# Side-chain swaps in a nanobody against a Cupriavidus DUF2188 protein

The target is a DUF2188 domain-containing protein from Cupriavidus.

Target sequence: MASKDVHVVAAGDRWAVVADGGHGRETFRTQKEAIAAGWEQARQRQVDLLIHGRDGHVRERNRFGTEPADASG

Starting nanobody, numbered sequentially along the chain: QVQLVESGGGLVQAGGSLRLSCTASGRTSSINSMAWFRQAPGKERDRVSAIRWSGGITWYHDSVKGRFTISRDNAKNTVYLQMNSLKPEDTAVYYCAAQVRVSEDDPDSEWYWGQGTQVTVSS

Structure prediction before any mutation:
Amino acid sequence: MASKDVHVVAAGDRWAVVADGGHGRETFRTQKEAIAAGWEQARQRQVDLLIHGRDGHVRERNRFGTEPADASG
Amino acid sequence: QVQLVESGGGLVQAGGSLRLSCTASGRTSSINSMAWFRQAPGKERDRVSAIRWSGGITWYHDSVKGRFTISRDNAKNTVYLQMNSLKPEDTAVYYCAAQVRVSEDDPDSEWYWGQGTQVTVSS
């Protein structure tokens, strides 16, 4: 269950970083700022980062919580 | 897909420096981020450093912070790991990895891996 993933979502004229579980909702003026904050949170928590567009659709998932596949050539 | 080719590994004395390079080819426009991992004999693979492709956000494991620097060359689709003040405990196989978007219609991502390059730090 990836319930603790971090999301970057539009929040009116601003952008918010939201973790599953409902704790704290920090907002930022730009998406770039929110992505930087979300990246740090997702990496620290070892969970995925989901970046949403203004339409609410997920545009990008960064996999920090899933172990990568073994190296292969 | 994406292919990754590492270079720059070798043998170096403690206190020395090495610069690793990793060049990506293939679906490089779909790369979300690149990272360096390392695996020492008998240990699990650890994350060393990462860089987001867009915007250049970086991350470092505490054990390398201040000594290693990740950077990228956008024109060459290449990421670098500058390793300074090397210690014997940095000895490992270093792997380049890329997190790549599955498709234009699927925002999910997959990891792609290089073959690894050996770094050996002697005392």

All structures and effects on binding described here are computed estimates that have not been tested experimentally.

## Pro107Gln

The first design replaces Pro107, in the nanobody's CDR3, with glutamine. The starting sequence has no reliable placement on the target, so the proline's contacts are unknown. The swap is predicted to be neutral. The variant cannot be placed either, and the parent sequence, meaning the best design so far, stays unchanged.

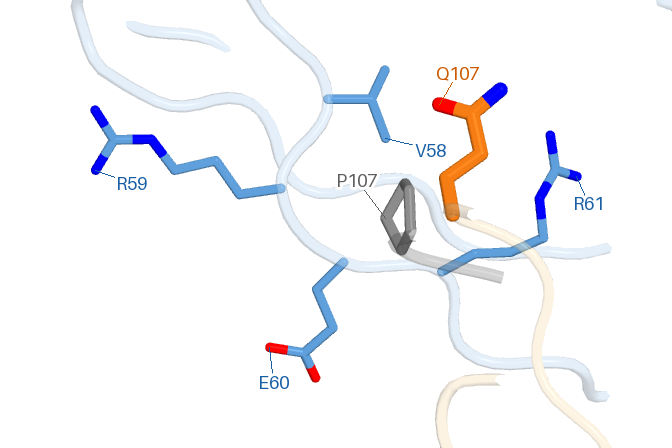
Pro107Gln is shown with target Val58, Arg59, Glu60 and Arg61, with the old side chain gray, the new one orange and target residues blue. In every panel, a dashed line is a polar contact in that particular model; some don't hold up in repeat predictions, and the text doesn't count them.

## Arg52Met

In CDR2, Arg52, which likewise has no assignable contacts, becomes methionine. This is predicted to be deleterious, and arginine stays. Methionine gives up the charge and hydrogen-bond donors of arginine, but with neither complex well defined, no particular contact explains the result.

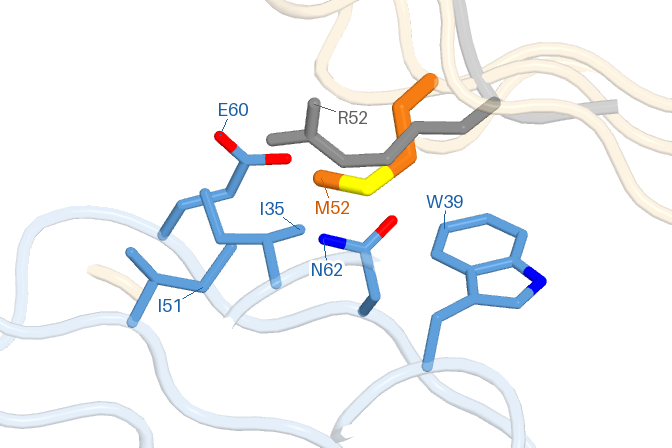
Arg52Met is shown near target Ile35, Trp39 and Glu60.

## Gln99Asp + Pro107Tyr

Two CDR3 residues without known partners change together, Gln99 to aspartate and Pro107 to tyrosine. The pair is predicted to be beneficial, and this design becomes the parent sequence.

A defined complex now emerges. Asp99 lies against target Arg63 and hydrogen-bonds to its backbone, while Tyr107 rests on target Val58 and Arg59. An acidic group and a broad ring plausibly suit this arginine-rich stretch, although their contributions cannot be separated here.

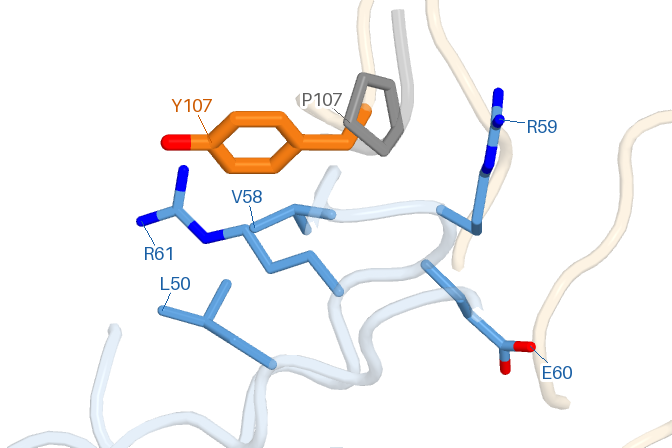
Pro107Tyr is shown with target Leu50 and Val58 through Arg61.

## Gly55Tyr + Arg101Phe

Aromatic residues replace Gly55 in CDR2, which only grazes target Lys32, and Arg101 in CDR3, which has no persistent partner on the target. The design is predicted to be strongly deleterious and is set aside. It no longer docks convincingly, perhaps because the tyrosine crowds the interface or the phenylalanine alters the shape of CDR3.

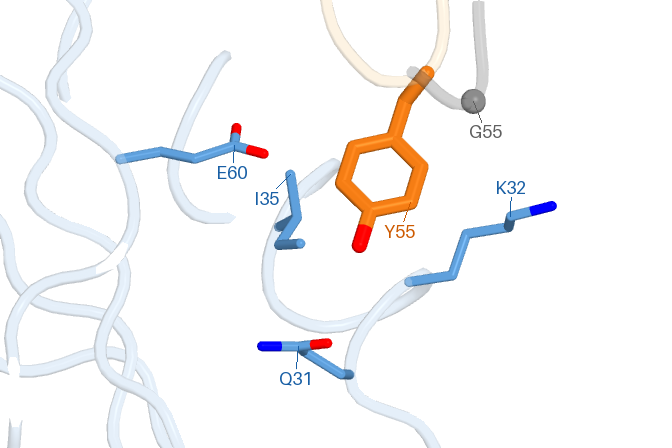
Gly55Tyr is shown beside target Gln31, Lys32, Ile35 and Glu60.

## Asn32His + Ser109Gln

Asn32 in CDR1 becomes histidine, and Ser109 in CDR3 becomes glutamine. The asparagine touches target Glu60 and hydrogen-bonds to the backbone of target Arg61, while the serine's backbone bonds to target Arg63. Together the swaps are predicted to be strongly deleterious, so neither is kept. No dependable complex remains. Both replacements are larger, and either might disturb the close approach that these hydrogen bonds require.

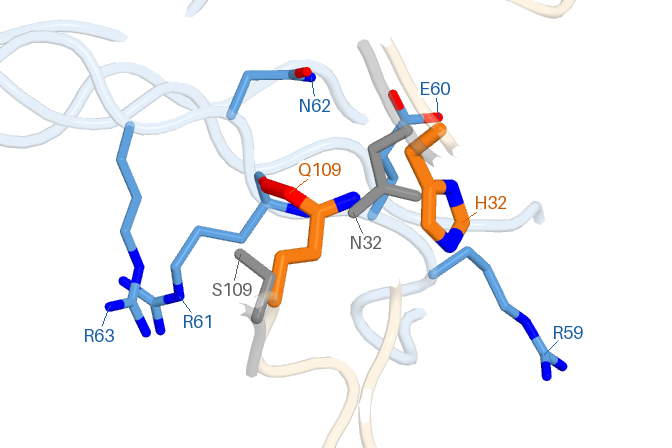
Asn32His + Ser109Gln is shown along target Arg59 through Arg63.

## Ser33Phe + Arg52His

Ser33 in CDR1, which touches target Trp39, becomes phenylalanine. Arg52, which lies against target Ile35 and Trp39 and forms a salt bridge with target Glu60, becomes histidine. The combination is predicted to be strongly beneficial, and both swaps enter the parent sequence.

Phe33 reaches across target Trp39, Asn62, Arg63 and Phe64. His52 stays against target Trp39 and hydrogen-bonds to Glu60. Target Phe64 also gains packing from nanobody Trp59 and a hydrogen bond to its backbone from framework Arg47. The phenyl ring probably fills space between the target's aromatic residues, though this design alone cannot apportion the gain.

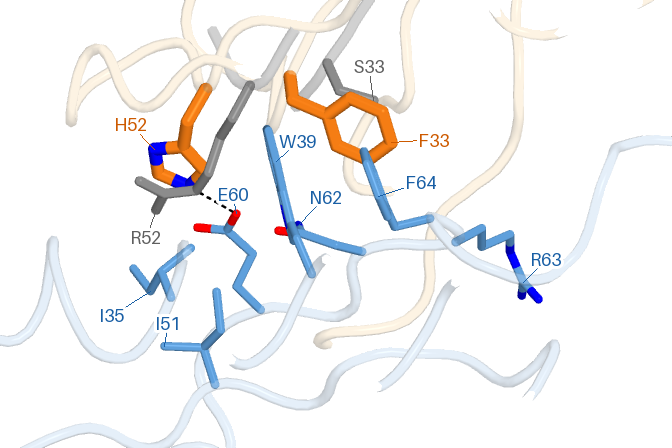
Ser33Phe + Arg52His is shown with target Trp39, Glu60, Asn62, Arg63 and Phe64.

## Ile57Lys + Ser109Thr

Lysine replaces Ile57 in CDR2, and threonine replaces Ser109. The isoleucine covers Lys32, Ile35, Ala36 and Trp39 on the target helix, and the serine hydrogen-bonds to target Arg63 and the backbone of Arg61. This design is predicted to be strongly deleterious and is dropped. Its position on the target becomes uncertain. A positive charge may suit the largely nonpolar patch beside target Lys32 poorly, and threonine's extra methyl group could also interfere.

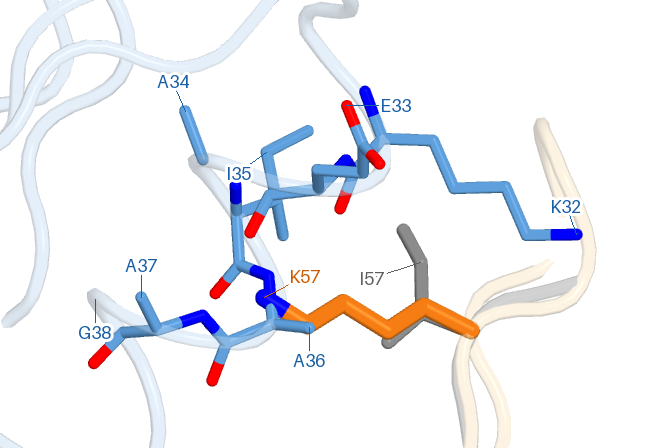
Ile57Lys is overlaid on the parent sequence's pose beside target Lys32 through Gly38.

## Tyr107Gly

Tyr107 is reduced to glycine. In the parent sequence it contacts target Leu50 and the stretch from Val58 to Arg61, and its backbone pairs with that of target Arg61. Removing the side chain is predicted to be strongly deleterious, so tyrosine stays. Gly107 retains only the backbone hydrogen bond. This suggests that the ring's packing matters, although glycine may also loosen the loop.

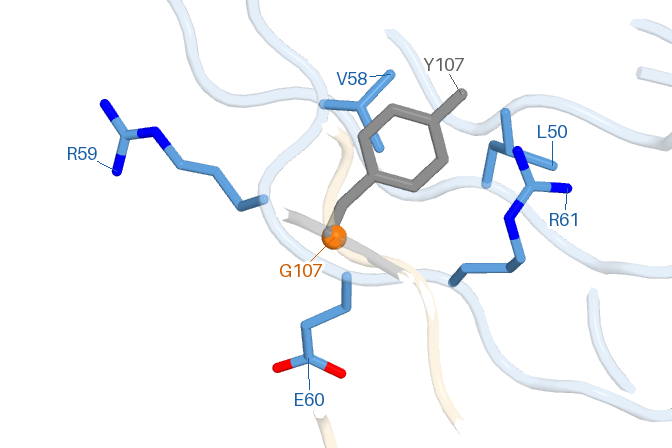
Tyr107Gly is shown against target Leu50 and Val58 through Arg61.

## Gly56Arg + Ser109Asp

Gly56 in CDR2, in marginal contact with target Lys32, becomes arginine, while Ser109, bonded to target Arg61 and Arg63, becomes aspartate. The effect is predicted to be strongly deleterious, and the parent sequence stands. The variant has no trustworthy binding geometry. Arg56 might be repelled by target Lys32, and aspartate cannot donate a hydrogen bond as the serine hydroxyl can.

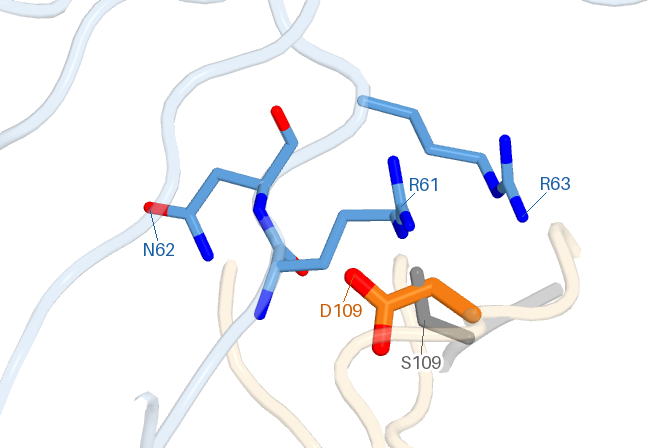
Ser109Asp is overlaid on the parent sequence's pose near target Arg61, Asn62 and Arg63.

## Ser109Gly

Here Ser109 alone changes, to glycine, at the site where it bonds to target Arg63 and the backbone of Arg61. The swap is predicted to be deleterious and is not retained.

The glycine backbone still bonds to target Arg63, but the link to Arg61 disappears. Nanobody Asp108 also loses its salt bridge with target Arg63, and nanobody Ile57 parts from target Trp39. The serine hydroxyl thus seems to help align the wider interface.

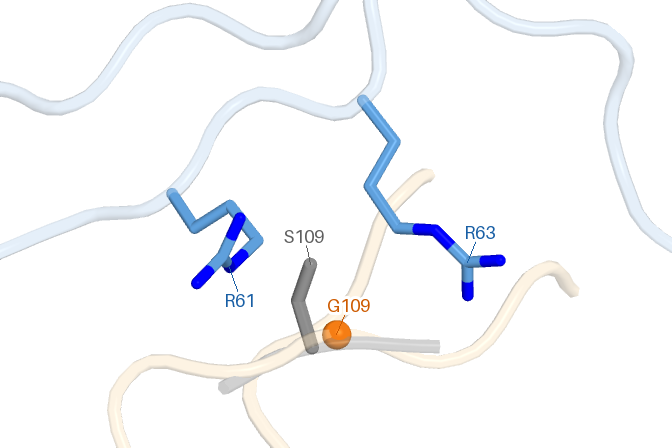
Ser109Gly is shown with target Arg61 and Arg63.

## Gly55Arg

Gly55, still only brushing target Lys32, becomes arginine. The change is predicted to be beneficial and joins the parent sequence.

Arg55 hydrogen-bonds through its backbone to target Lys32, lies along target Ile35 and forms a salt bridge with target Glu60. A flexible chain ending in a positive charge appears well suited to crossing a nonpolar surface toward a carboxylate. The tyrosine tried here earlier, alongside another swap, could not supply that charge.

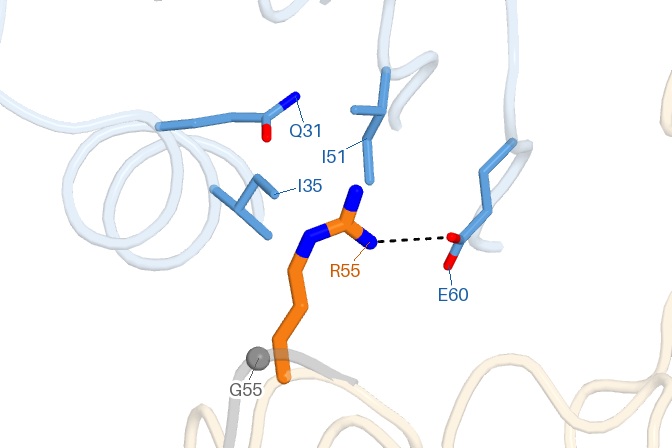
Gly55Arg is shown with target Gln31, Ile35, Ile51 and Glu60.

## Ser29Phe

Phenylalanine replaces Ser29, a CDR1 residue with no lasting target contact. This is predicted to be neutral, leaving the parent sequence as it is. The ring finds no partner either, which probably explains the indifference. Elsewhere, nanobody Arg101 gains a hydrogen bond to the backbone of target Arg59, and nanobody Tyr107 trades packing on target Arg59 for Arg61.

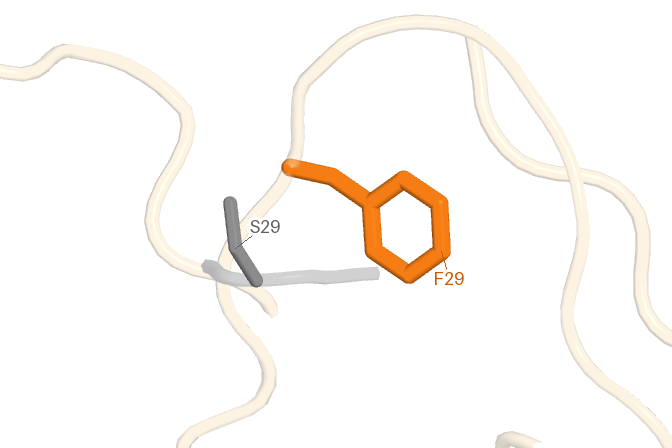
Ser29Phe is shown with the parent nanobody overlaid on the new pose and no target residue near enough to draw.

## Glu104Asp + Asp106Ser

In CDR3, Glu104 shortens to aspartate and Asp106 becomes serine. Neither original residue engages the target consistently. The pair is predicted to be neutral and is not carried forward.

The new side chains also stay free of the target. Nanobody Arg101 and Tyr107 gain hydrogen bonds to the target backbone and Tyr107 reaches target Leu50, while nanobody Ser109 loses a bond to target Arg63. These adjustments apparently make little net difference.

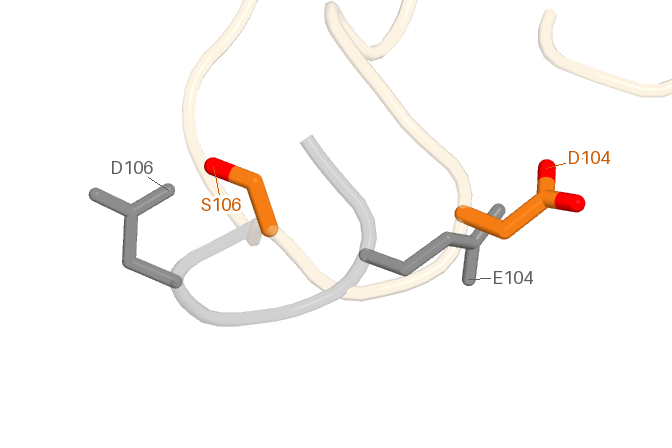
Glu104Asp + Asp106Ser is shown with the parent nanobody overlaid on the new pose and no target residue within drawing range.

## Glu104Asp + Trp111Phe

The swap of noncontacting Glu104 to aspartate recurs, now with phenylalanine replacing Trp111, a CDR3 residue that rests on target Arg63 and Pro68. The design is predicted to be strongly deleterious and is discarded.

Phe111 merely skims target Ala71, and the nanobody shifts. Its Arg55 loses the bonds to target Lys32 and Glu60, and its Tyr107 leaves target Arg59, although His52 gains packing on target Glu60. Since Glu104Asp is tolerated in the preceding design, the smaller ring is the likelier cause.

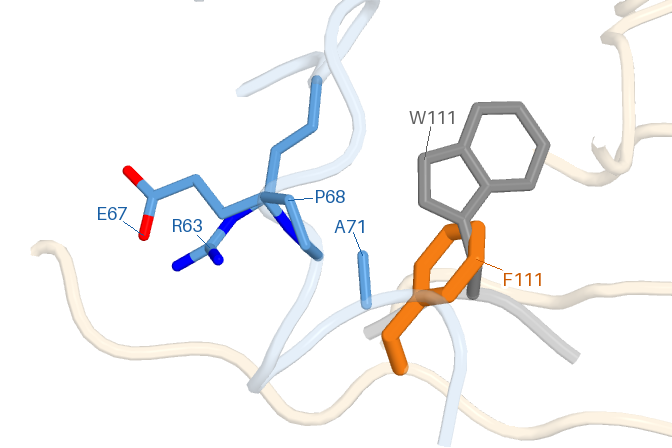
Trp111Phe is shown with target Arg63, Glu67, Pro68 and Ala71.

## His52Lys

His52, which sits against target Trp39 and hydrogen-bonds to target Glu60, becomes lysine. This single swap is predicted to be strongly deleterious, so histidine remains. The variant cannot be positioned with confidence. Although lysine could in principle pair with the glutamate, the site seems to prefer a flat polar group that also packs against tryptophan.

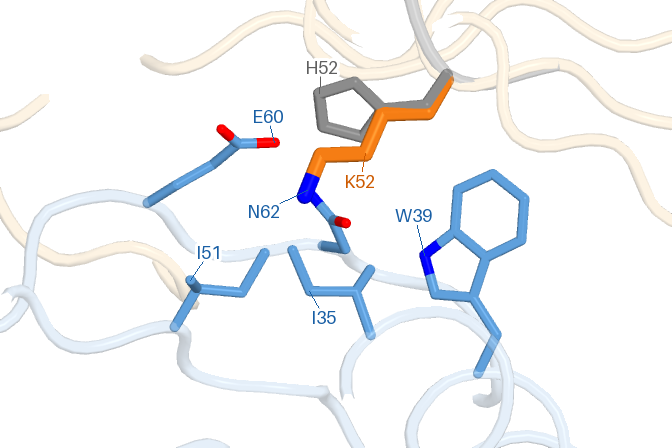
His52Lys is overlaid on the parent sequence's pose near target Ile35, Trp39 and Glu60.

## Phe33Ser

Phe33, now touching target Trp39, Asn62 and Phe64, reverts to serine. The reversion is predicted to be strongly deleterious and is not adopted.

Ser33 reaches only target Trp39. Nanobody Ala50 and Trp59 lose contact with target Phe64, as does framework Trp113 with target Ala71. Because His52 is unchanged, this design isolates the contribution of the phenyl ring, which appears to organize the packing around it.

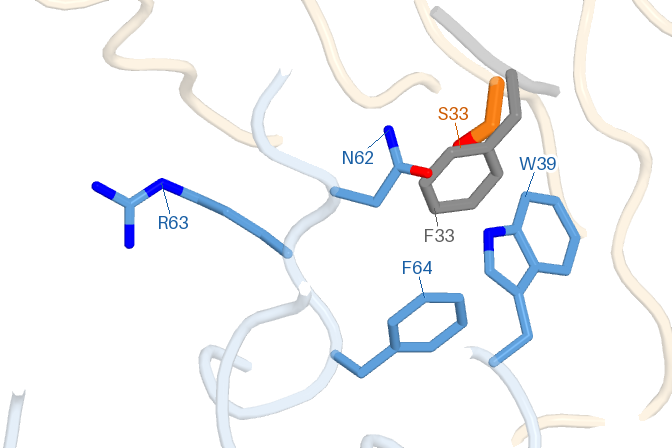
Phe33Ser is shown with target Trp39, Asn62, Arg63 and Phe64.

## His52Leu + Asp99Gln

Leucine replaces His52, the partner of target Trp39 and Glu60, while Asp99, bonded to the backbone of target Arg63, returns to glutamine. These swaps are predicted to be strongly deleterious, and neither is kept. No well-defined complex results. Leucine's side chain cannot hydrogen-bond, and glutamine is longer than aspartate and uncharged, so either could be responsible.

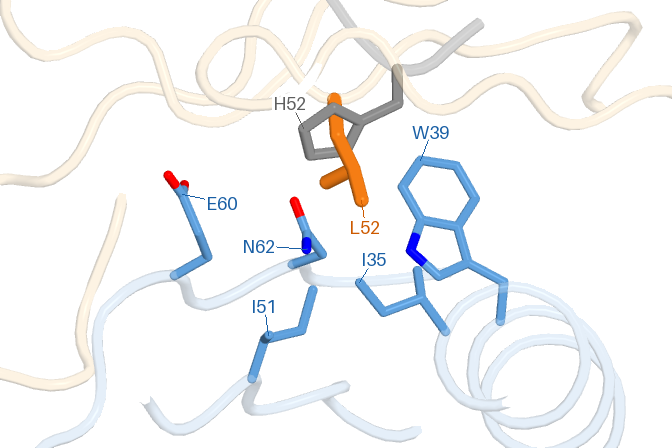
His52Leu is shown near target Ile35, Trp39 and Glu60.

## His52Lys + Ser109Glu

Lysine again replaces His52 beside target Trp39 and Glu60, and glutamate replaces Ser109, whose backbone and side chain both bond to target Arg63. The combination is predicted to be strongly deleterious, and the parent sequence is retained. The variant lacks a credible placement, even though each new charge is opposite to that of a nearby target residue. His52Lys alone could account for this, leaving the glutamate's effect unresolved.

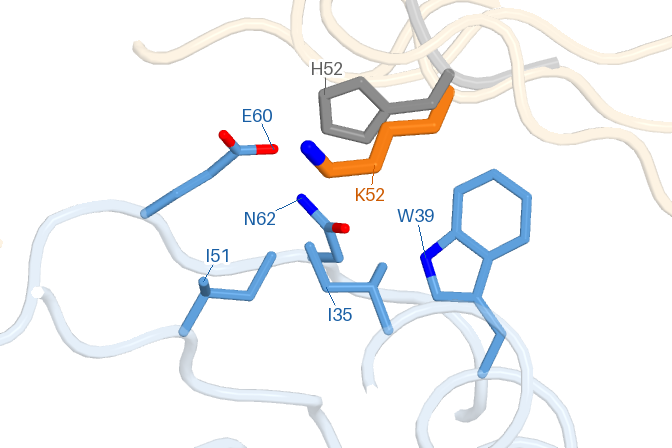
His52Lys from this paired design is overlaid on the parent sequence's pose with target Trp39, Ile51, Glu60 and Asn62.

## Ser33Phe + Arg52His + Gly55Arg + Gln99Asp + Pro107Tyr

The best design overall carries these five swaps. Together they are predicted to be strongly beneficial relative to the starting nanobody, and the interface is modeled with confidence.

Final sequence: QVQLVESGGGLVQAGGSLRLSCTASGRTSSINFMAWFRQAPGKERDRVSAIHWSRGITWYHDSVKGRFTISRDNAKNTVYLQMNSLKPEDTAVYYCAADVRVSEDDYDSEWYWGQGTQVTVSS

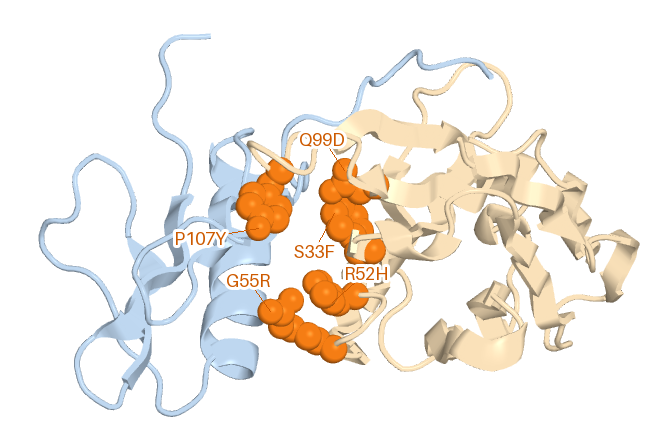
The final complex is shown with the target pale blue, the nanobody pale orange and the side chains that differ from the start as orange spheres.

The predictions favor a binder that covers target Trp39 and Phe64 with aromatic and nonpolar side chains. Phe33 is central, supported by nanobody Ala50 and Trp59, with Ile57 along the target helix. Target Glu60 is best met by a compact polar ring at binder position 52 and an arginine reaching in from position 55.

Along the target stretch from Val58 to Pro68, the models favor large aromatics at binder positions 107 and 111. Short polar residues of the binder, Asn32, Asp99 and Ser109, supply hydrogen bonds there, and its Asp108 pairs with target Arg63.

The predictions disfavor stripping the rings from binder positions 33 and 107, placing lysine at 52 or removing the hydroxyl at 109. Paired swaps also argue, less directly, against a smaller ring at 111, lysine at 57 and larger residues at 109. Changes at the noncontacting positions 29, 104 and 106 offer no predicted gain among the swaps tried.